Designing a minibinder for the glucitol operon repressor

The target is a glucitol operon repressor from a bioreactor metagenome, possibly a single domain of it.

Target sequence: MTNSIPLMQRLSSISDIEIIATGGMLRKNTMAFSGPLSEAVLSRVHVDKAFIGTNGLDLEAGLTTPNVVEAATKQKMISVANKVYVMVDPSKIGLISFARFGEITDIDACITSNGITQEQRTAFENKHIQLVIAD

Starting binder: SIIERIFGNIVFRLGDFLALPAKDKDDPKKREIFSKILEATLYIAANGDGKPVESEEEKKEIKKLADKILKAV

Structure prediction before any mutation:
């Protein structure tokens, strides 16, 4: 299941993959759906794993985005998943945006690049958050 | 690098995705499908700045990252 138009389009060429689109209100700067109609679809399912991007990850303030509608949609994604994996650029670690959509305790692992500092690694370890670091 | 492109573009191009419930996470068919989804996701992120993934080395790095994520989840 995905809210991403580019991902739906790429996966549609693969014959052994079933795709469920959330639908809803299209946010053109991300080419992804959000809003009450997306949340209505999400509330009908239970999933094993959710992979969620974020505009901000702060070890005290949690997961944040500038957009309130996007925040509500991502909160719903977290609520329907057994495991939550957050994908984040190192430049977004320590940033806090307007709308919170998750807490640090909701995160099973954080997936980031090797631009993460040793200080940041230590802080994630102290919070018992698994890190998956790309080269 | 391709890795920096991927993570720099995640917010703009990736969106969010959820895998359907799976009773057996070690099922070879489900792992292969999930690997294809991860690779597609990383390709979309890498292309988010309009620079296509063209080299076999860049494709190999994407697969390496997808395999690393697959092992961790």
């Amino acid at each position: 299941m995905t809210n991403s138009i580019p991902l739906m389009q790429r996966l549609s060429s693969i014959s052994d993959i079933e795709i469920i689109a959330t639908g809803g209100m299209l946010r053109k700067n991300t080419m992804a759906f959000s809003g009450p109609l997306s949340e209505a679809v999400l509330s009908r399912v239970h999933v094993d794993k959710a992979f969620i991007g974020t505009n901000g990850l702060d070890l005290e303030a949690g997961l944040t985005t500038p957009n309130v509608v996007e925040a509500a949609t991502k909160q719903k994604m977290i609520s329907v998943a057994n495991k939550v994996y957050v994908m984040v650029d190192p430049s977004k670690i320590g940033l806090i945006s307007f709308a919170r959509f998750g807490e640090i305790t909701d995160i099973d692992a954080c997936i980031t690049s090797n631009g993460i500092t040793q200080e940041q690694r230590t802080a994630f370890e102290n919070k018992h958050i698994q890190l998956v670091i790309a080269d | 690098s391709i890795i920096e492109r991927i993570f720099g573009n995640i917010v703009f191009r990736l969106g969010d995705f959820l895998a359907l419930p799976a009773k057996d996470k070690d099922d070879p068919k489900k792992r292969e499908i999930f690997s294809k989804i991860l690779e597609a996701t990383l390709y979309i992120a890498a292309n988010g700045d309009g620079k296509p993934v063209e080299s076999e080395e860049e494709k190999k790095e994407i697969k390496k990252l997808a395999d690393k994520i697959l092992k961790a989840v």

All structures and binding outcomes here come from computation, and none has been measured.

The first mutant, G8->Q, is expected to leave affinity unchanged. Glycine and glutamine alike only graze target D89 from the binder's first helix, so the longer side chain adds little. The starting design remains the baseline.

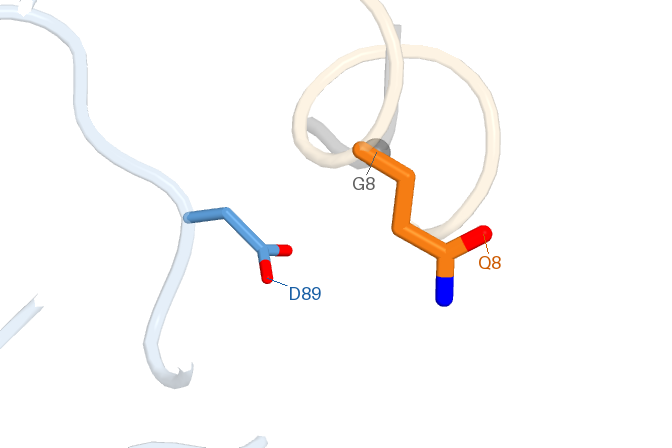
G8->Q beside target D89, with the old residue in gray, the new in orange and the target's in blue. The close-ups each come from a single predicted structure, whose polar contacts are dashed; some don't hold up in repeat predictions, and the text doesn't count them.

F7->L/F17->D is expected to be a weaker binder. In the first helix, F7 rests against target D89, I111, T112, S113 and A134, and leucine no longer reaches I111 or A134. On the binder's strand, F17 contacts target T2, L7 and F51 and forms a backbone hydrogen bond with F51, all of which aspartate largely forfeits. Binder D16 also loses its salt bridge to target K74. Either mutation could be responsible, and neither is kept.

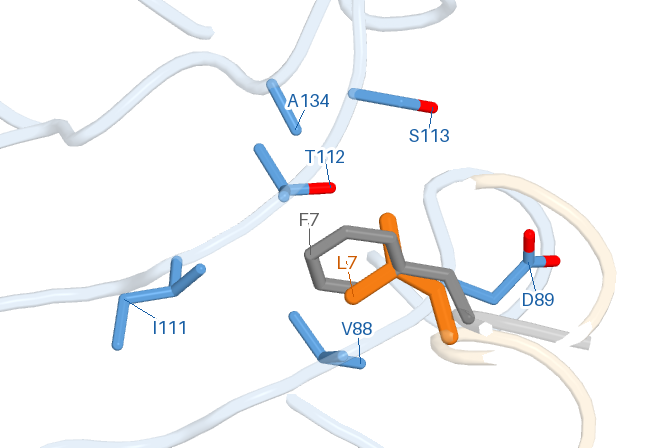
F7->L among target V88, D89, I111, T112, S113 and A134.

A72->K is predicted to make no real difference. Both side chains lean on target V132 from the third helix, and the added charge finds no partner.

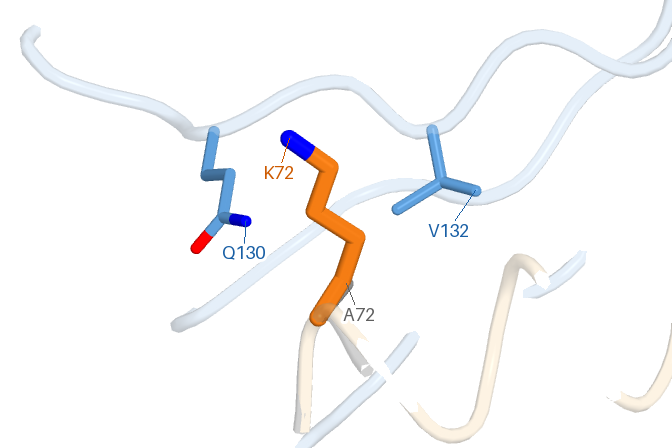
A72->K near target Q130 and V132.

F12->N/G15->S is expected to match the baseline. Binder positions 12, in the first helix, and 15, in the following loop, only skim the target before and after. Binder D16 again loses its salt bridge to target K74, which suggests that this bridge is not decisive.

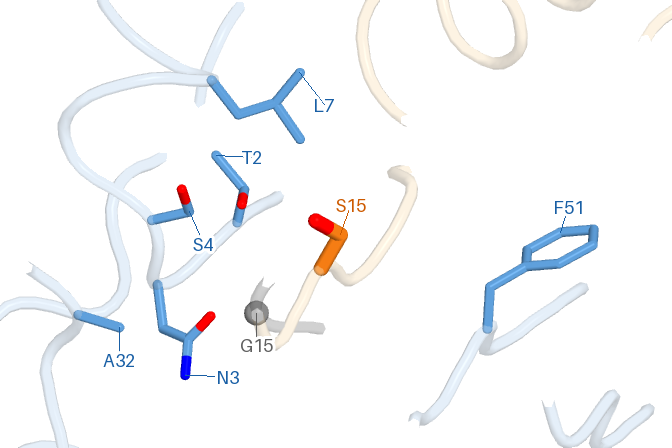
G15->S with target T2, N3, S4, L7, A32 and F51.

For E61->Q/K64->R, expected affinity holds steady. In the third helix, glutamine removes a negative charge close to target D135, while arginine preserves lysine's salt bridge to it. Relieving that repulsion is chemically reasonable, but the pair brings no evident benefit.

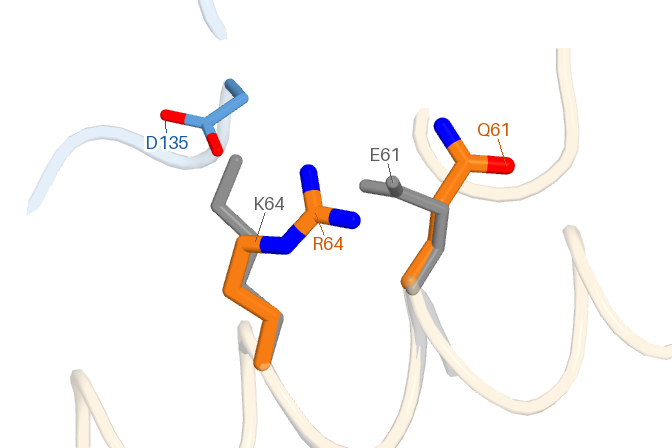
E61->Q/K64->R beside target D135.

F17->T/I69->V is expected neither to help nor to hurt. Threonine gives up the strand's aromatic contacts and its backbone bond to target F51. Meanwhile, valine in the third helix keeps target I111 and gains F51, which binder L14 now touches too. These contacts may compensate, or the ring at position 17 may be dispensable. The baseline is still the starting design.

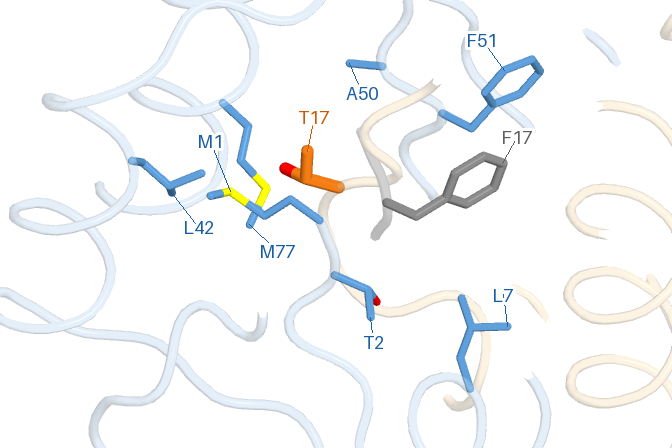
F17->T with target residues including L7, A50 and F51.

L14->G is expected to enhance affinity. In the loop before the strand, leucine lies against target M87 and bonds through its backbone to target S4, whereas glycine makes no lasting contact. Elsewhere, binder F7 picks up M87, and binder R13 and V73 gain hydrogen bonds to target N29 and K49, respectively. Glycine's flexibility and small size may let the surrounding chain settle better. This mutant becomes the baseline.

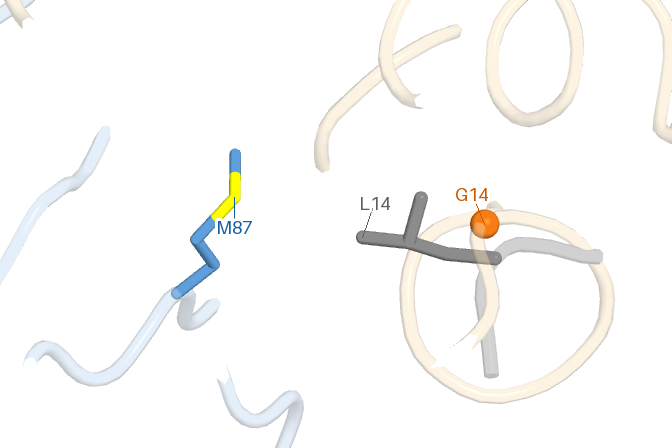
L14->G next to target M87.

With V11->D, no change in affinity is expected. Valine in the first helix touches target T54 and N55, and aspartate retains only N55. These polar neighbors may explain why a charge is tolerated. The baseline keeps valine.

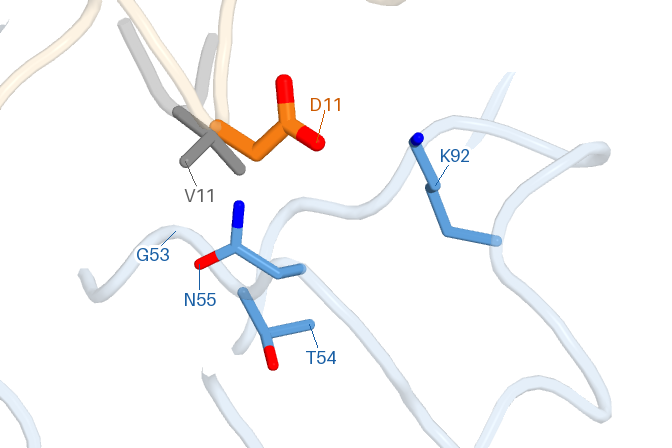
V11->D near target G53, T54, N55 and K92.

F17->P/I37->P is expected to reduce affinity sharply. In the baseline, F17 contacts target L7 and pairs with the backbone of F51, while I37 in the second helix meets target L11. The mutant cannot be placed reliably on the target, so its contacts are unknown. Proline lacks a backbone amide hydrogen and could disrupt the strand pairing, the helix or both. Neither mutation is kept.

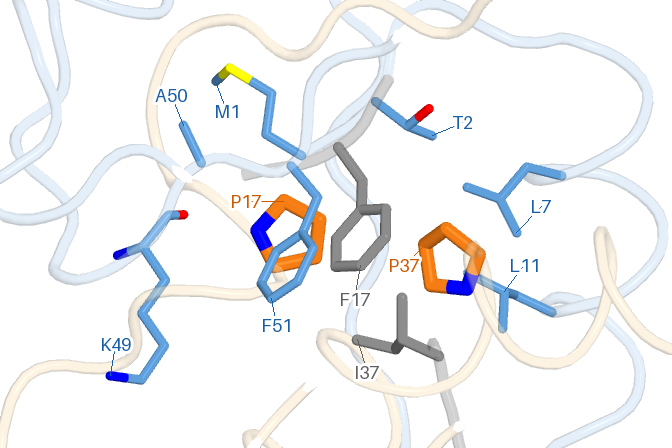
F17->P/I37->P laid onto the baseline's pose, with target residues including L7, L11 and F51.

F7->A/A19->V is expected to hurt. Alanine cannot cover the target surface that the F7 ring spans, from M87 and D89 to I111 and A134. On the strand, A19 bonds to the backbone of target D48 and K49, and valine loses that pairing. Both losses are plausible causes, although the earlier decline on replacing F7 hints that the ring matters. The baseline stands.

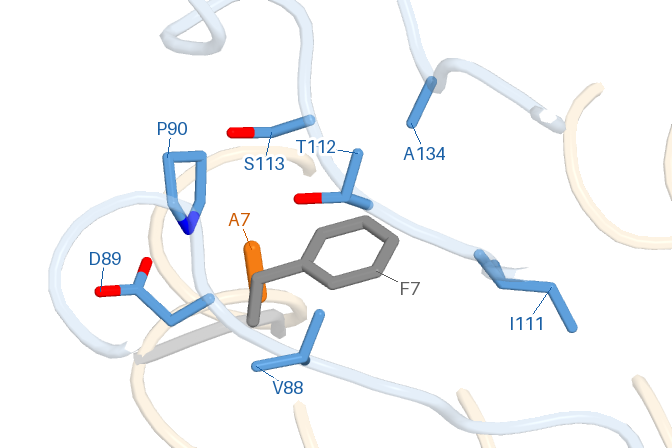
F7->A with target residues including D89, I111, S113 and A134.

V11->L/L18->F is expected to bind about as well as the baseline. Leucine at position 11 adds target G53 to T54 and N55. On the strand, L18 contacts target M1, L42, V47, A50 and M77, whereas phenylalanine sits against L7 and F51, and the backbone bond moves from M1 to F51. The strand appears to shift, trading contacts without net gain.

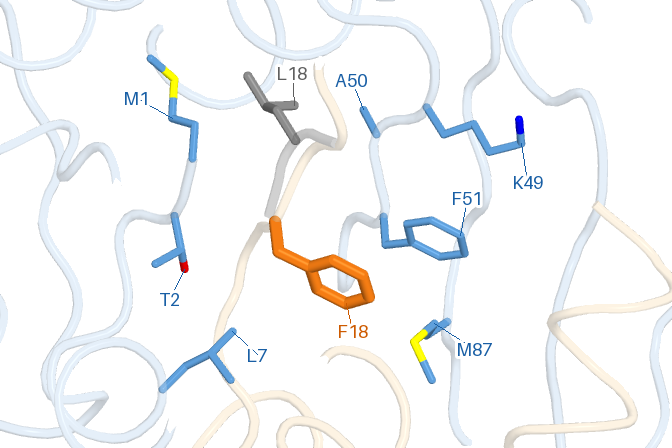
L18->F with target residues including M1, L7, A50 and F51.

F17->L also leaves predicted affinity where it was. Leucine loses target L7 but retains both the side-chain contact and the backbone bond with F51. An aromatic ring therefore seems unnecessary here. The baseline still carries only L14->G.

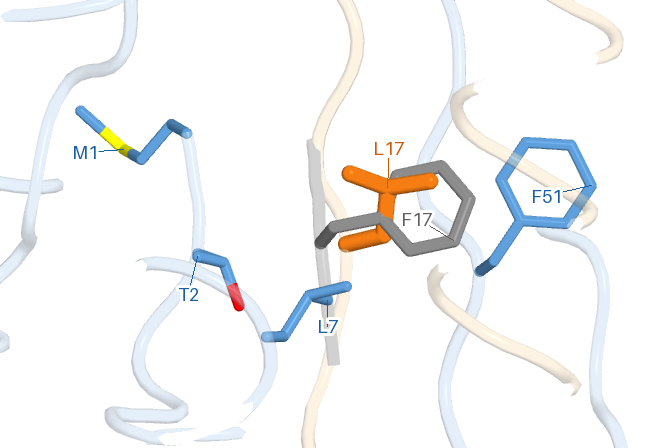
F17->L beside target M1, T2, L7 and F51.

G15->V/A19->R is expected to be a stronger binder. Glycine at loop position 15 only brushes target S4, but valine reaches M87, a suitable nonpolar partner. Arginine keeps alanine's backbone bonds to target D48 and K49, with no new salt bridge. Binder G14 gains backbone hydrogen bonds to target S4 and T30, and binder G8 gains one to D89. A better-seated loop is a plausible explanation, though neither mutation is tested alone. Both join L14->G in the baseline.

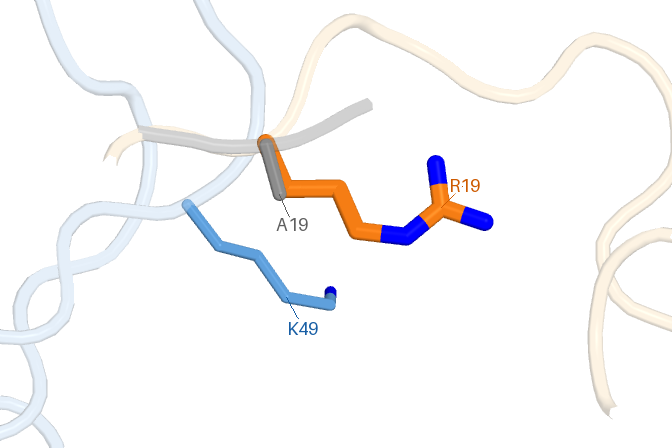
A19->R next to target K49.

L65->A is expected to be neutral. Alanine still reaches target A134 from the third helix, as leucine does, and binder I69 gains a contact there, perhaps making up for the lost bulk. The baseline retains leucine.

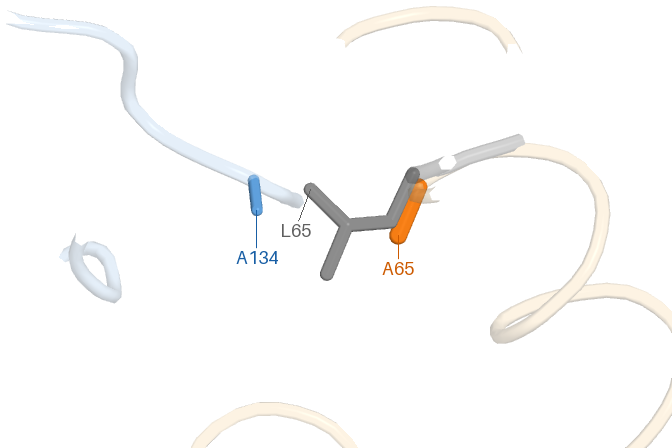
L65->A beside target A134.

Reduced affinity is expected for P21->A/I44->A. Proline, in the loop after the strand, nestles against target V47 and D48, while alanine scarcely reaches D48. In the second helix, I44 covers target P6, L7 and R10, but alanine keeps only P6. Binder V15 also loses target M87. Thinner nonpolar packing may account for the decline, and the pair is dropped.

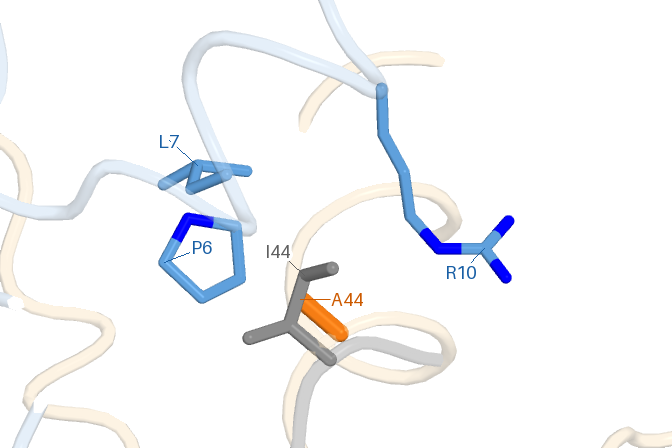
I44->A facing target P6, L7 and R10.

P21->K is expected to have little effect. Lysine also gives up proline's hold on target V47 and D48, but binder L20 and A22 take over those contacts. This points toward I44->A as the costlier mutation in the previous mutant, without proving it, since lysine and alanine need not behave alike. Proline stays.

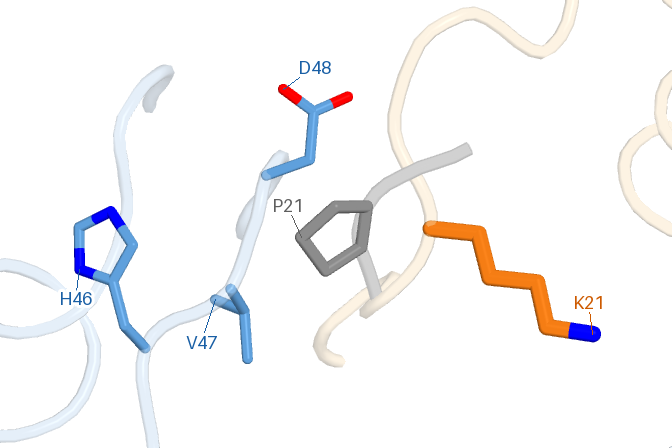
P21->K near target H46, V47 and D48.

The best design overall is L14->G/G15->V/A19->R. It has a confidently modelled interface and is expected to be a much stronger binder than the starting design.

Final binder: SIIERIFGNIVFRGVDFLRLPAKDKDDPKKREIFSKILEATLYIAANGDGKPVESEEEKKEIKKLADKILKAV

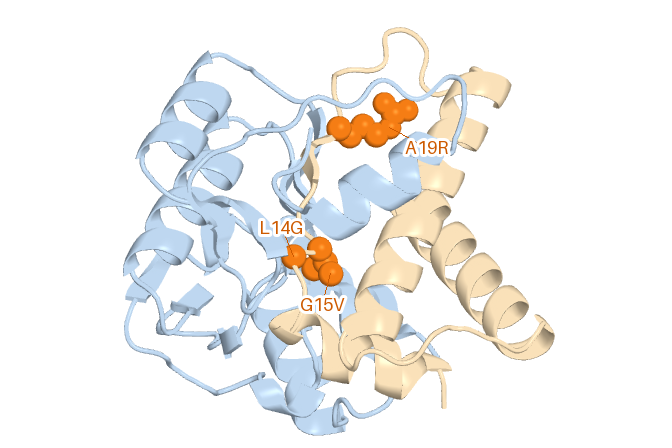
The final complex, with the target in pale blue, the binder in pale orange and side chains that differ from the start as orange spheres.

The predictions favor a binder that pairs a short strand with the target's backbone and surrounds it with nonpolar contacts. Binder positions 17 to 19 supply that pairing, to target F51, M1, D48 and K49. Phenylalanine and leucine both suit position 17, and alanine and arginine both preserve the bonds at 19. In the preceding loop, glycine is favored at 14, as is valine at 15 when combined with arginine at 19.

On the binder's helices, the predictions favor a large aromatic side chain at 7, reaching target I111 and A134, and a bulky aliphatic one at 44, against target P6, L7 and R10, though both lessons rest on double mutants. Binder D16, F34, L38 and V73 also line the interface, but their preferences are untested. Positions 8, 11, 12, 61, 64, 65 and 72 accept the mutations tried without predicted gain. The changes to avoid are smaller side chains at 7 or 44, possibly aspartate at 17 or valine at 19, and above all the pair of prolines in the strand and second helix.